The target is glutaredoxin.

Target sequence: MKVEIYGIPENVHKCYGCIEAQKLLKEKGIEYVFYPVLKEAKNDLGFEYDRPRIQELAKRARQRSLAFQYPRIFVDEKLIGGYLQLKQLIGD

Starting antibody Fv, with each chain numbered sequentially: VH: QVQLQQPGTELVNPGASLKMSCKTSGYTFTDFKIHWVKQTPGQGLEWIGAIDPENGVTSYSQKFKGKATLTTDTSSSTAYMQLSSLTSEDSAVYYCARNKKARFDYWGQGTSVTVSS VL: QIVLTQSPSSLAVSVGEKVTLSCKSSQSLLLPVVNRDVLAWYQQKSGRSPKLLLHWASTRHSGVPDRFTGSGSGTDFTLTISSVKAEDLAVYYCQQLKSKSKTFGGGTKLEIK

Predicted structure:
């Protein structure tokens, strides 16, 4: 099982689904890769988009819009959705 | 302990310029922007502009372009605002504030400016 | 430019009462990537500088009592004080920080009967 998460890192901003998805995978002993979509910046918000990463996500998701809800989770290269979909797939 | 210190009062003549200070302490001055805010009884709080002390880049509210000029001195960790061509409409309390991650978390005590008639 | 409208402009309540203050924005303050609204609330007591209460619409700043709660999203926001204390006498301002201009609401003056 190959799991990839596109999400918001905790050092940038709290994202409930991002945190809970990682926690669930760790509890189940499932390895995953986390791809941050935001990076720290010295501006008014304190962060900015990782635009190449979001463009990659849009290609993989077959979505022409760059507007996503996070996290976006792929299992074996297939987009399954967010935390709730991951919980339905691997939760007890 | 983060502090932003401002002079308390300034009495100035119409037509003059005034440069007021905002001396910071308790954090690394160049890490965060300094924003300036005008307060009058009828207008409440009005955003004037901001300066990035790391590179000197400024932004201004359209209303205050040509009226306010923002500068910094990194050696003294001090931000400045100059108001030009003062009129009675410039009589107000002026605050400096630190912006950290989309909030003004520390404010100066304010400088009360009175433009005499 | 984003305009913030606060209501009521003033109100008077007794100690222990629940207070609800409104802030309405002319444009959505939602930042979709984080699904959070870029709105702050400040308390200003007479003769003092504003004090940060809440940021990102609902997150309490460190040291702010939990009787202060923020809610709402998009264009409609609320500051709630669950049980007013005498020390809560102040003017309350909302501020949007989504655009380059950091616009404030007109304020709500809270008086204690």
């Amino acid at each position: 099982m190959k799991v990839e998460i596109y999400g918001i890192p905790e050092n940038v901003h709290k994202c409930y689904g991002c945190i809970e998805a990682q926690k669930l995978l760790k509890e189940k002993g499932i390895e995953y890769v986390f791809y941050p979509v935001l990076k720290e910046a010295k501006n008014d918000l304190g962060f900015e988009y990782d635009r190449p990463r979001i463009q990659e996500l849009a290609k993989r998701a077959r979505q022409r819009s760059l507007a996503f809800q996070y996290p976006r989770i792929f299992v074996d290269e297939k987009l399954i959705g967010g935390y709730l979909q991951l919980k339905q797939l691997i939760g007890d | 302990q983060v502090q932003l210190q401002q002079p308390g009062t300034e009495l100035v003549n119409p037509g003059a310029s005034l440069k007021m200070s905002c001396k910071t302490s308790g954090y690394t001055f160049t890490d965060f922007k300094i924003h300036w805010v005008k307060q009058t009884p009828g207008q409440g709080l009005e955003w004037i502009g901001a300066i990035d002390p790391e590179n000197g880049v400024t932004s201004y509210s359209q209303k205050f372009k040509g009226k306010a000029t923002l500068t910094t001195d990194t050696s003294s960790s001090t931000a400045y605002m100059q108001l030009s061509s003062l009129t009675s409409e410039d009589s107000a309390v002026y605050y400096c504030a630190r912006n950290k991650k989309a909030r003004f978390d520390y404010w100066g005590q304010g400088t009360s400016v009175t433009v005499s008639s | 430019q984003i305009v913030l409208t606060q209501s009521p402009s003033s109100l008077a309540v007794s100690v222990g009462e629940k207070v609800t203050l409104s802030c309405k924005s002319s444009q959505s303050l939602l930042l979709p990537v984080v699904n959070r609204d870029v709105l702050a609330w400040y308390q200003q007591k007479s003769g003092r500088s504003p004090k940060l209460l809440l940021h990102w619409a609902s997150t309490r700043h460190s040291g702010v009592p939990d009787r202060f709660t923020g809610s709402g999203s998009g264009t409609d926001f609320t500051l709630t004080i669950s049980s007013v204390k005498a020390e809560d006498l102040a003017v309350y301002y909302c501020q949007q920080l989504k655009s380059k201009s950091k616009t404030f609401g007109g304020g709500t003056k809270l008086e204690i009967k």

Nothing here is measured in a lab: all structures and outcomes are computed predictions.

## Design 1

Light Val34, in CDR-L1, packs against target Ile8, His13 and Phe47. Does predicted binding go down after light Val34Ile?

No, it stays about level, and the starting design remains the template. Isoleucine keeps target His13 and Phe47 but loses Ile8, while light Arg36 and Trp56 also give up contacts. The slightly larger hydrophobic side chain seems tolerated without adding anything.

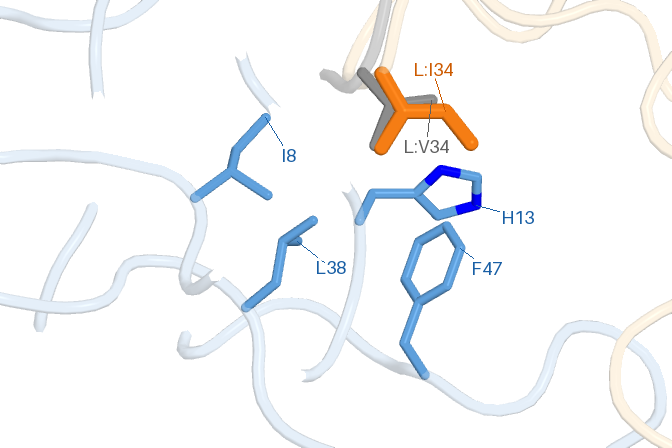
Light Val34Ile with target Ile8, His13, Leu38 and Phe47, showing the old side chain in gray, the new in orange and the target in blue. Dashes in these pictures mark polar contacts in a single prediction; the text goes by what most predictions agree on, which may be fewer bonds.

## Design 2

Heavy Lys33, in CDR-H1, forms a salt bridge with target Asp44. Heavy Asn55 has no steady contact, and light Pro32 grazes target Phe68. Do heavy Lys33Arg, heavy Asn55Thr and light Pro32Leu leave predicted affinity unchanged?

No, it increases, and all three enter the template. Heavy Arg33 keeps the salt bridge and also lies against target Asn43. The other new residues make no steady contact, and light Arg36 loses its hydrogen bond to target His13. Arginine's broad charged group may help, but its share is not isolated.

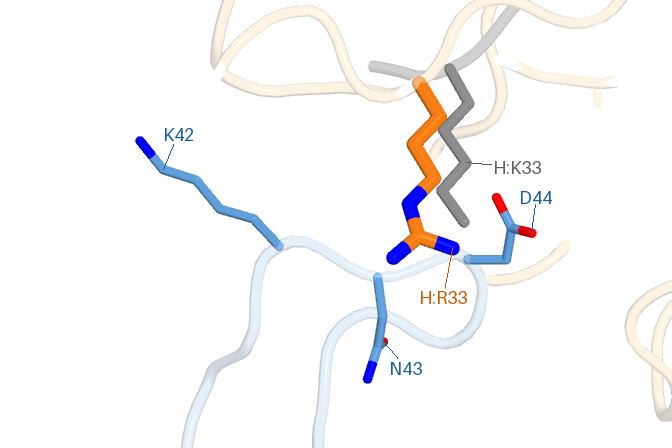
Heavy Lys33Arg with target Lys42, Asn43 and Asp44.

## Design 3

Heavy Thr30 and Asp52 only brush target Lys42, while heavy Asn99, in CDR-H3, hydrogen-bonds to target Asp44. Do heavy Thr30Val, Asp52Ala and Asn99Asp disrupt the modelled association?

Yes, severely, so the template stays. Heavy Val30 still brushes the target lysine and heavy Ala52 has no steady contact. Heavy Asp99 puts a negative charge beside target Asp44, which also loses its hydrogen bond from heavy His35. Repulsion is the likeliest cause, though the other substitutions may contribute.

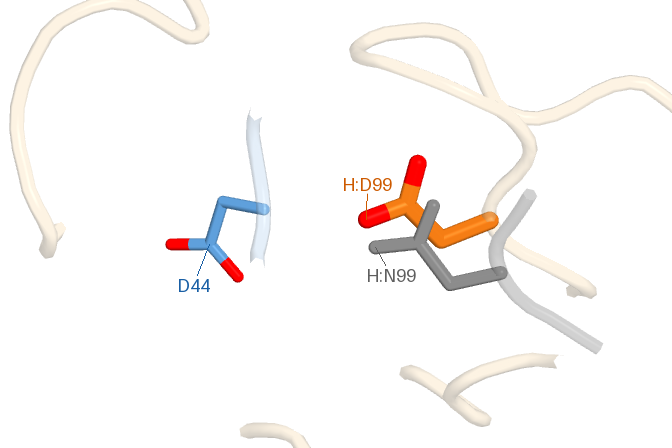
Heavy Asn99Asp with target Asp44.

## Design 4

Heavy Arg33 contacts target Asn43 and Asp44, while heavy Lys101, in CDR-H3, skims target Asn11, Val12 and Asp44 to Gly46. Are heavy Arg33Lys and Lys101Asn expected to increase affinity?

No, a decrease is expected, and neither is kept. Heavy Lys33 retains the salt bridge but loses target Asn43, and heavy Asn101 no longer reaches target Asn11 or Val12. Shorter reach at either position could explain the decline.

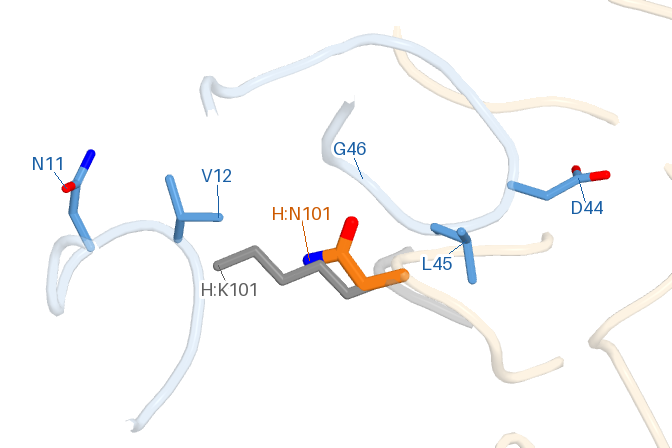
Heavy Lys101Asn with target Asn11, Val12, Asp44, Leu45 and Gly46.

## Design 5

Heavy Phe32, in CDR-H1, has no steady contact with the target. Would heavy Phe32His make the binder better?

Probably not; predicted binding looks unchanged, and the template stays. Histidine makes no steady contact either, which may explain the tolerance. Heavy Asn99 gains a hydrogen bond to the backbone of target Asp44, and heavy Ala102 settles against target Leu45, without evident benefit.

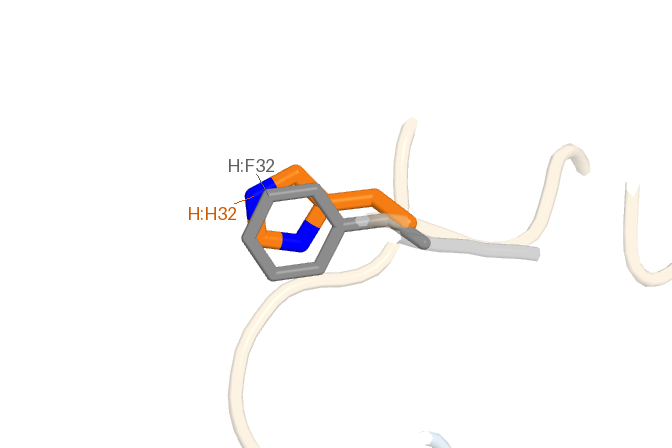
Heavy Phe32His, with no target residue near enough to draw.

## Design 6

Heavy Arg33 pairs with target Asp44, heavy Lys101 skims the target, and light Val34 rests on target His13 and Phe47. After heavy Arg33His, heavy Lys101Ser and light Val34Gln, does predicted binding go down?

Yes, sharply, and all three are dropped. Heavy His33 hydrogen-bonds to target Asp44 and the Lys42 backbone, but the salt bridge is gone. Heavy Ser101 makes only glancing contact. Light Gln34 adds target Leu38, while light Trp56 loses target His13 and Phe47. Both the lost charge pair and a polar amide among hydrophobic residues are plausible causes.

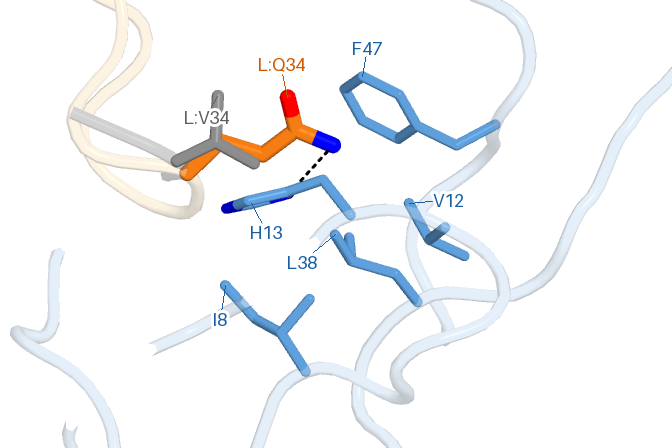
Light Val34Gln with target Ile8, Val12, His13, Leu38 and Phe47.

## Design 7

In the template, light Arg36 of CDR-L1 makes only faint contact with target His13. Does light Arg36Asp leave predicted affinity where it is?

No, affinity rises, and the substitution joins the template. Aspartate packs against target His13 and hydrogen-bonds to it. Heavy Lys101 also gains a hydrogen bond to the target Asn11 backbone, and heavy Ala102 meets target Leu45. A short carboxylate probably suits the histidine, and nearby target Lys14, better than a long positive side chain.

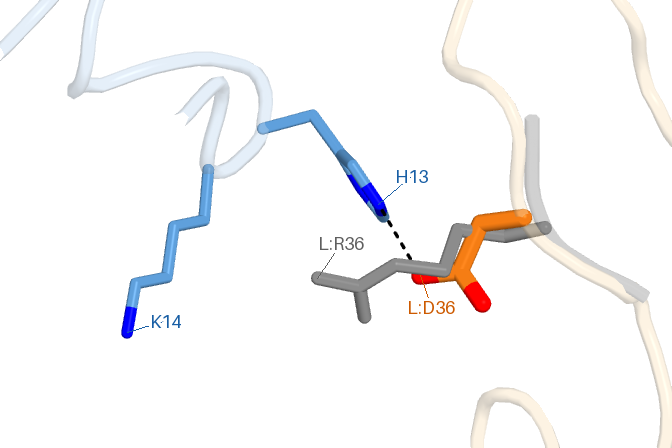
Light Arg36Asp with target His13 and Lys14.

## Design 8

Neither light Leu30, in CDR-L1, nor light Lys98, in CDR-L3, touches the target steadily. Do light Leu30Tyr and Lys98Leu disrupt the modelled association?

No, they promote it, and both enter the template. Neither new residue makes steady contact, but light Leu32 now packs against target Ala67 and Phe68. The effect may be indirect, through the positioning of CDR-L1, and cannot be assigned to either substitution alone.

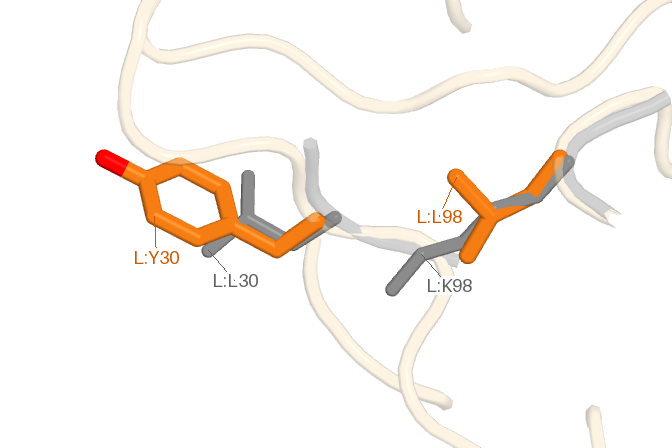
Light Leu30Tyr and Lys98Leu, with no target residue near enough to draw.

## Design 9

Light Asp37, in CDR-L1, has no steady target contact. Is light Asp37Asn expected to increase affinity?

No, little change is expected, so the template stays. Asparagine also stays clear of the target, suggesting that this charge matters little. Light Leu31 loses target Phe47 at no apparent cost.

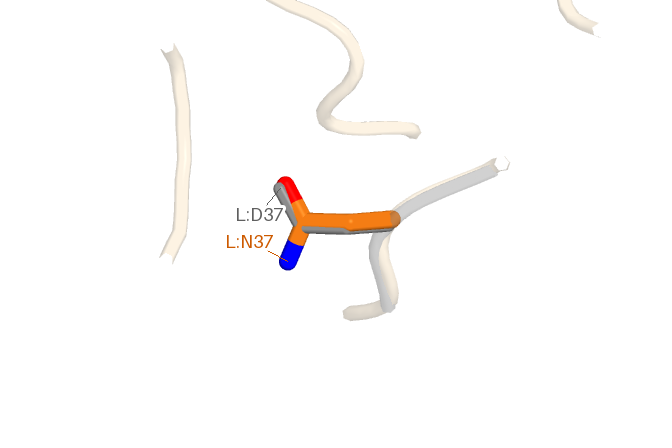
Light Asp37Asn, with no target residue near enough to draw.

## Design 10

Light Val33, in CDR-L1, nestles among target Leu38, Tyr49 and Tyr70. Would light Val33Phe make the binder better?

Probably not; predicted binding looks far worse, and valine stays. Phenylalanine keeps those partners and adds target Ile54, but light Leu31 loses target Phe47 and light Leu32 loses target Ala67 and Phe68. The ring seems too bulky to fit without displacing its neighbours.

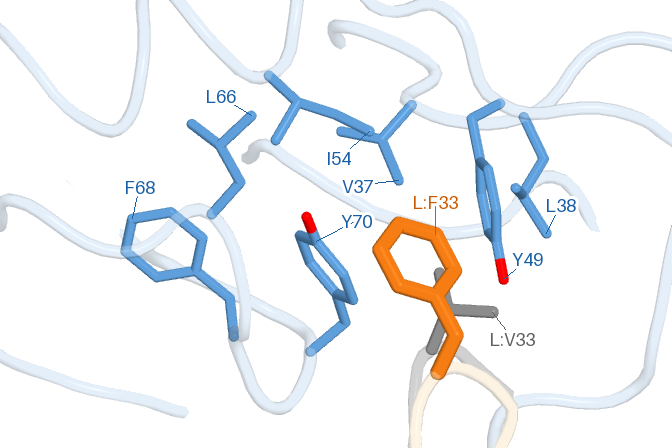
Light Val33Phe with target residues including Leu38, Tyr49, Ile54 and Tyr70.

## Design 11

Heavy Phe104, in CDR-H3, has no steady target contact, while light Val33 sits against target Leu38, Tyr49 and Tyr70. Does predicted binding go down after heavy Phe104Tyr and light Val33Ala?

Yes, it falls, and neither is kept. Heavy Tyr104 makes no steady contact, and light Ala33 keeps the target tyrosines but loses Leu38. New contacts from heavy Asn99 and light Val34 do not compensate. An underfilled hydrophobic site is a likely cause, though this pair cannot establish it.

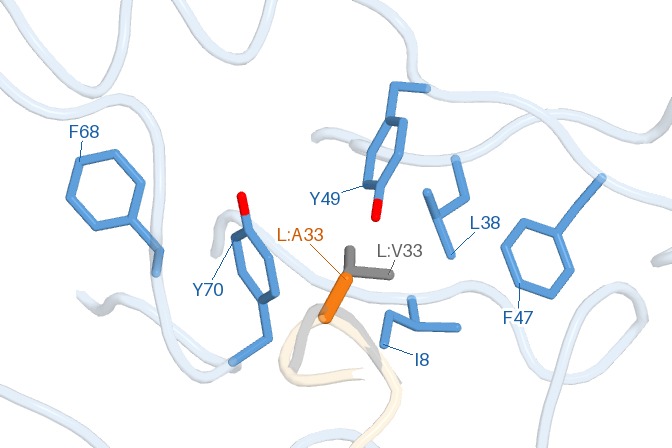
Light Val33Ala with target residues including Leu38, Tyr49 and Tyr70.

## Design 12

Light Leu31, in CDR-L1, leans on target Phe47. Does light Leu31Ile leave predicted affinity intact?

Yes, it is about the same, and the template keeps leucine. Isoleucine packs against target Leu45 instead, apparently trading one hydrophobic contact for a comparable one.

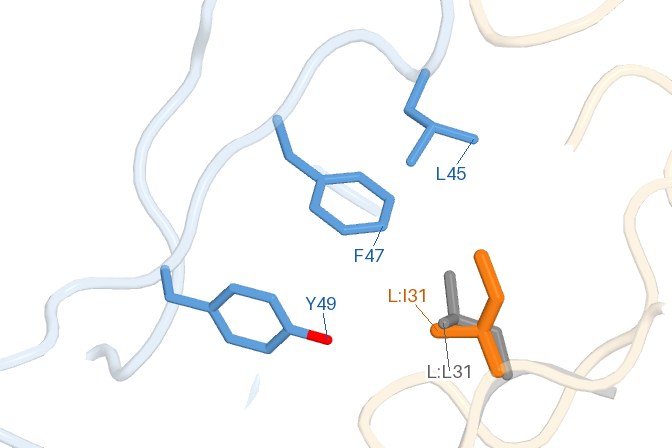
Light Leu31Ile with target Leu45, Phe47 and Tyr49.

## Design 13

Light Val33 still contacts target Leu38, Tyr49 and Tyr70 in the template. Does light Val33Ala on its own disrupt the modelled association?

Yes, it plainly weakens it, so valine stays. Alanine again loses target Leu38, and light Leu31 loses target Phe47, although light Val34 picks up target Ile8. This substitution could therefore account for Design 11. With alanine apparently too small and phenylalanine too large, the site seems selective for size.

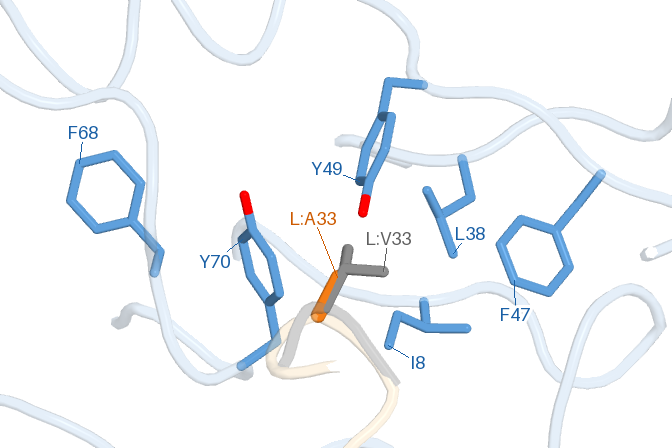
Light Val33Ala alone, with target residues including Leu38, Phe47, Tyr49 and Tyr70.

## Design 14

Heavy Asn99 hydrogen-bonds to target Asp44, and light Trp56, in CDR-L2, covers target His13, Leu45 and Phe47. Are heavy Asn99Gly and light Trp56Thr expected to increase affinity?

No, a large decrease is expected, and both are dropped. Glycine makes no steady contact, threonine only grazes target His13, and heavy Ala102 loses target Leu45. Removing either the hydrogen bond or the broad aromatic surface could be costly, and their shares are unknown.

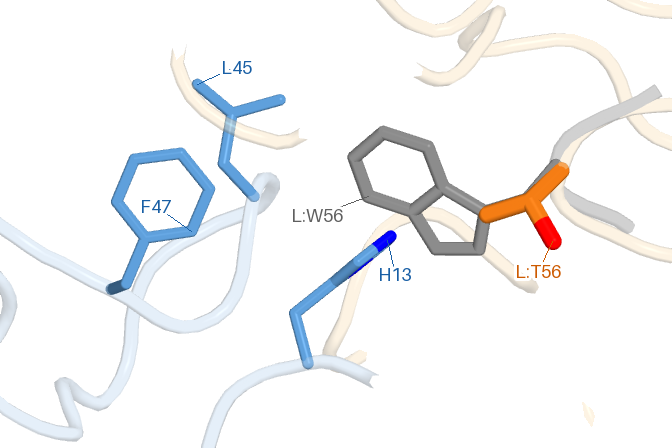
Light Trp56Thr with target His13, Leu45 and Phe47.

## Design 15

Light Leu32 rests on target Ala67 and Phe68, light Val34 on target His13 and Phe47, and light Asp36 hydrogen-bonds to target His13. Would light Leu32Phe, Val34Asn and Asp36Tyr make the binder better?

Probably not; predicted binding looks much worse, and the template stays. Light Phe32 only brushes target Tyr49 and Phe68, and light Asn34 shifts to target Ile8 and Tyr70. Light Tyr36 lies against target Ile8 and His13 but hydrogen-bonds to the Lys14 backbone instead. Light Val33 loses target Leu38. The loop appears to settle differently, with new contacts that poorly replace the old.

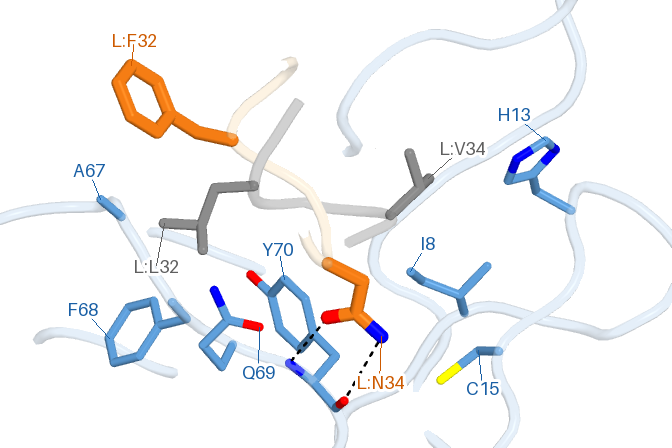
Light Val34Asn and Leu32Phe with target residues including Ile8, His13, Ala67, Phe68 and Tyr70.

## Design 16

Heavy Ala102, in CDR-H3, touches target Leu45 and shares a backbone hydrogen bond with target Asp44. Light Leu31 and Val34 both contact target Phe47, the valine also meeting His13. After heavy Ala102Gly, light Leu31Phe and light Val34Trp, does predicted binding go down?

Yes, steeply, and none is kept. The complex cannot be modelled reliably, so contacts offer no explanation. Crowding by the larger rings or added flexibility from glycine are only possibilities.

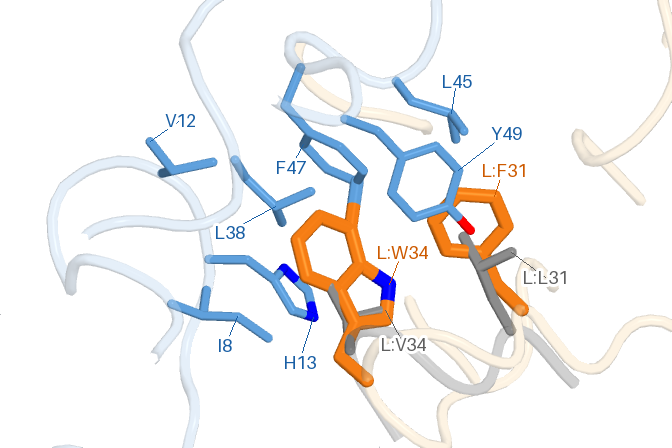
Light Val34Trp and Leu31Phe with target residues including His13, Leu38, Leu45 and Phe47.

## What the predictions favor

The best overall is Design 8, predicted to bind far better than the start, with a confidently modelled interface. It carries heavy Lys33Arg and Asn55Thr, and light Leu30Tyr, Pro32Leu, Arg36Asp and Lys98Leu.

Final sequence: VH: QVQLQQPGTELVNPGASLKMSCKTSGYTFTDFRIHWVKQTPGQGLEWIGAIDPETGVTSYSQKFKGKATLTTDTSSSTAYMQLSSLTSEDSAVYYCARNKKARFDYWGQGTSVTVSS VL: QIVLTQSPSSLAVSVGEKVTLSCKSSQSLYLLVVNDDVLAWYQQKSGRSPKLLLHWASTRHSGVPDRFTGSGSGTDFTLTISSVKAEDLAVYYCQQLLSKSKTFGGGTKLEIK

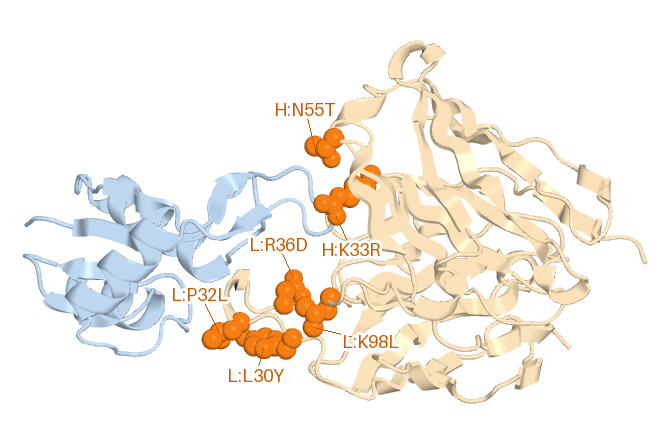
The final complex, with the target in pale blue, the binder in pale orange and side chains that differ from the start as orange spheres.

Around target Asp44, the predictions favor positive charges from heavy Arg33 and light Lys102, with hydrogen bonds from heavy His35, Asn99 and the Ala102 backbone. Target Lys42 takes the opposite charge, from heavy Asp31 and Glu54. Target His13 suits the short, acidic light Asp36, while heavy Lys101 reaches the target Asn11 backbone.

The hydrophobic surface of target Leu38, Leu45, Phe47, Tyr49, Phe68 and Tyr70 favors closely fitted nonpolar side chains. On the light chain, that means valine at 33, leucine or isoleucine at 31, and valine or isoleucine at 34, supported by Leu32, Val38 and the broad ring of Trp56.

The predictions argue most directly against shrinking light Val33 or replacing it with a bulky ring. Less certainly, because these changes came in combinations, they discourage negative charge beside target Asp44, removing its salt bridge or hydrogen bond partners, polar or very large residues at light 34, and a small residue at light 56.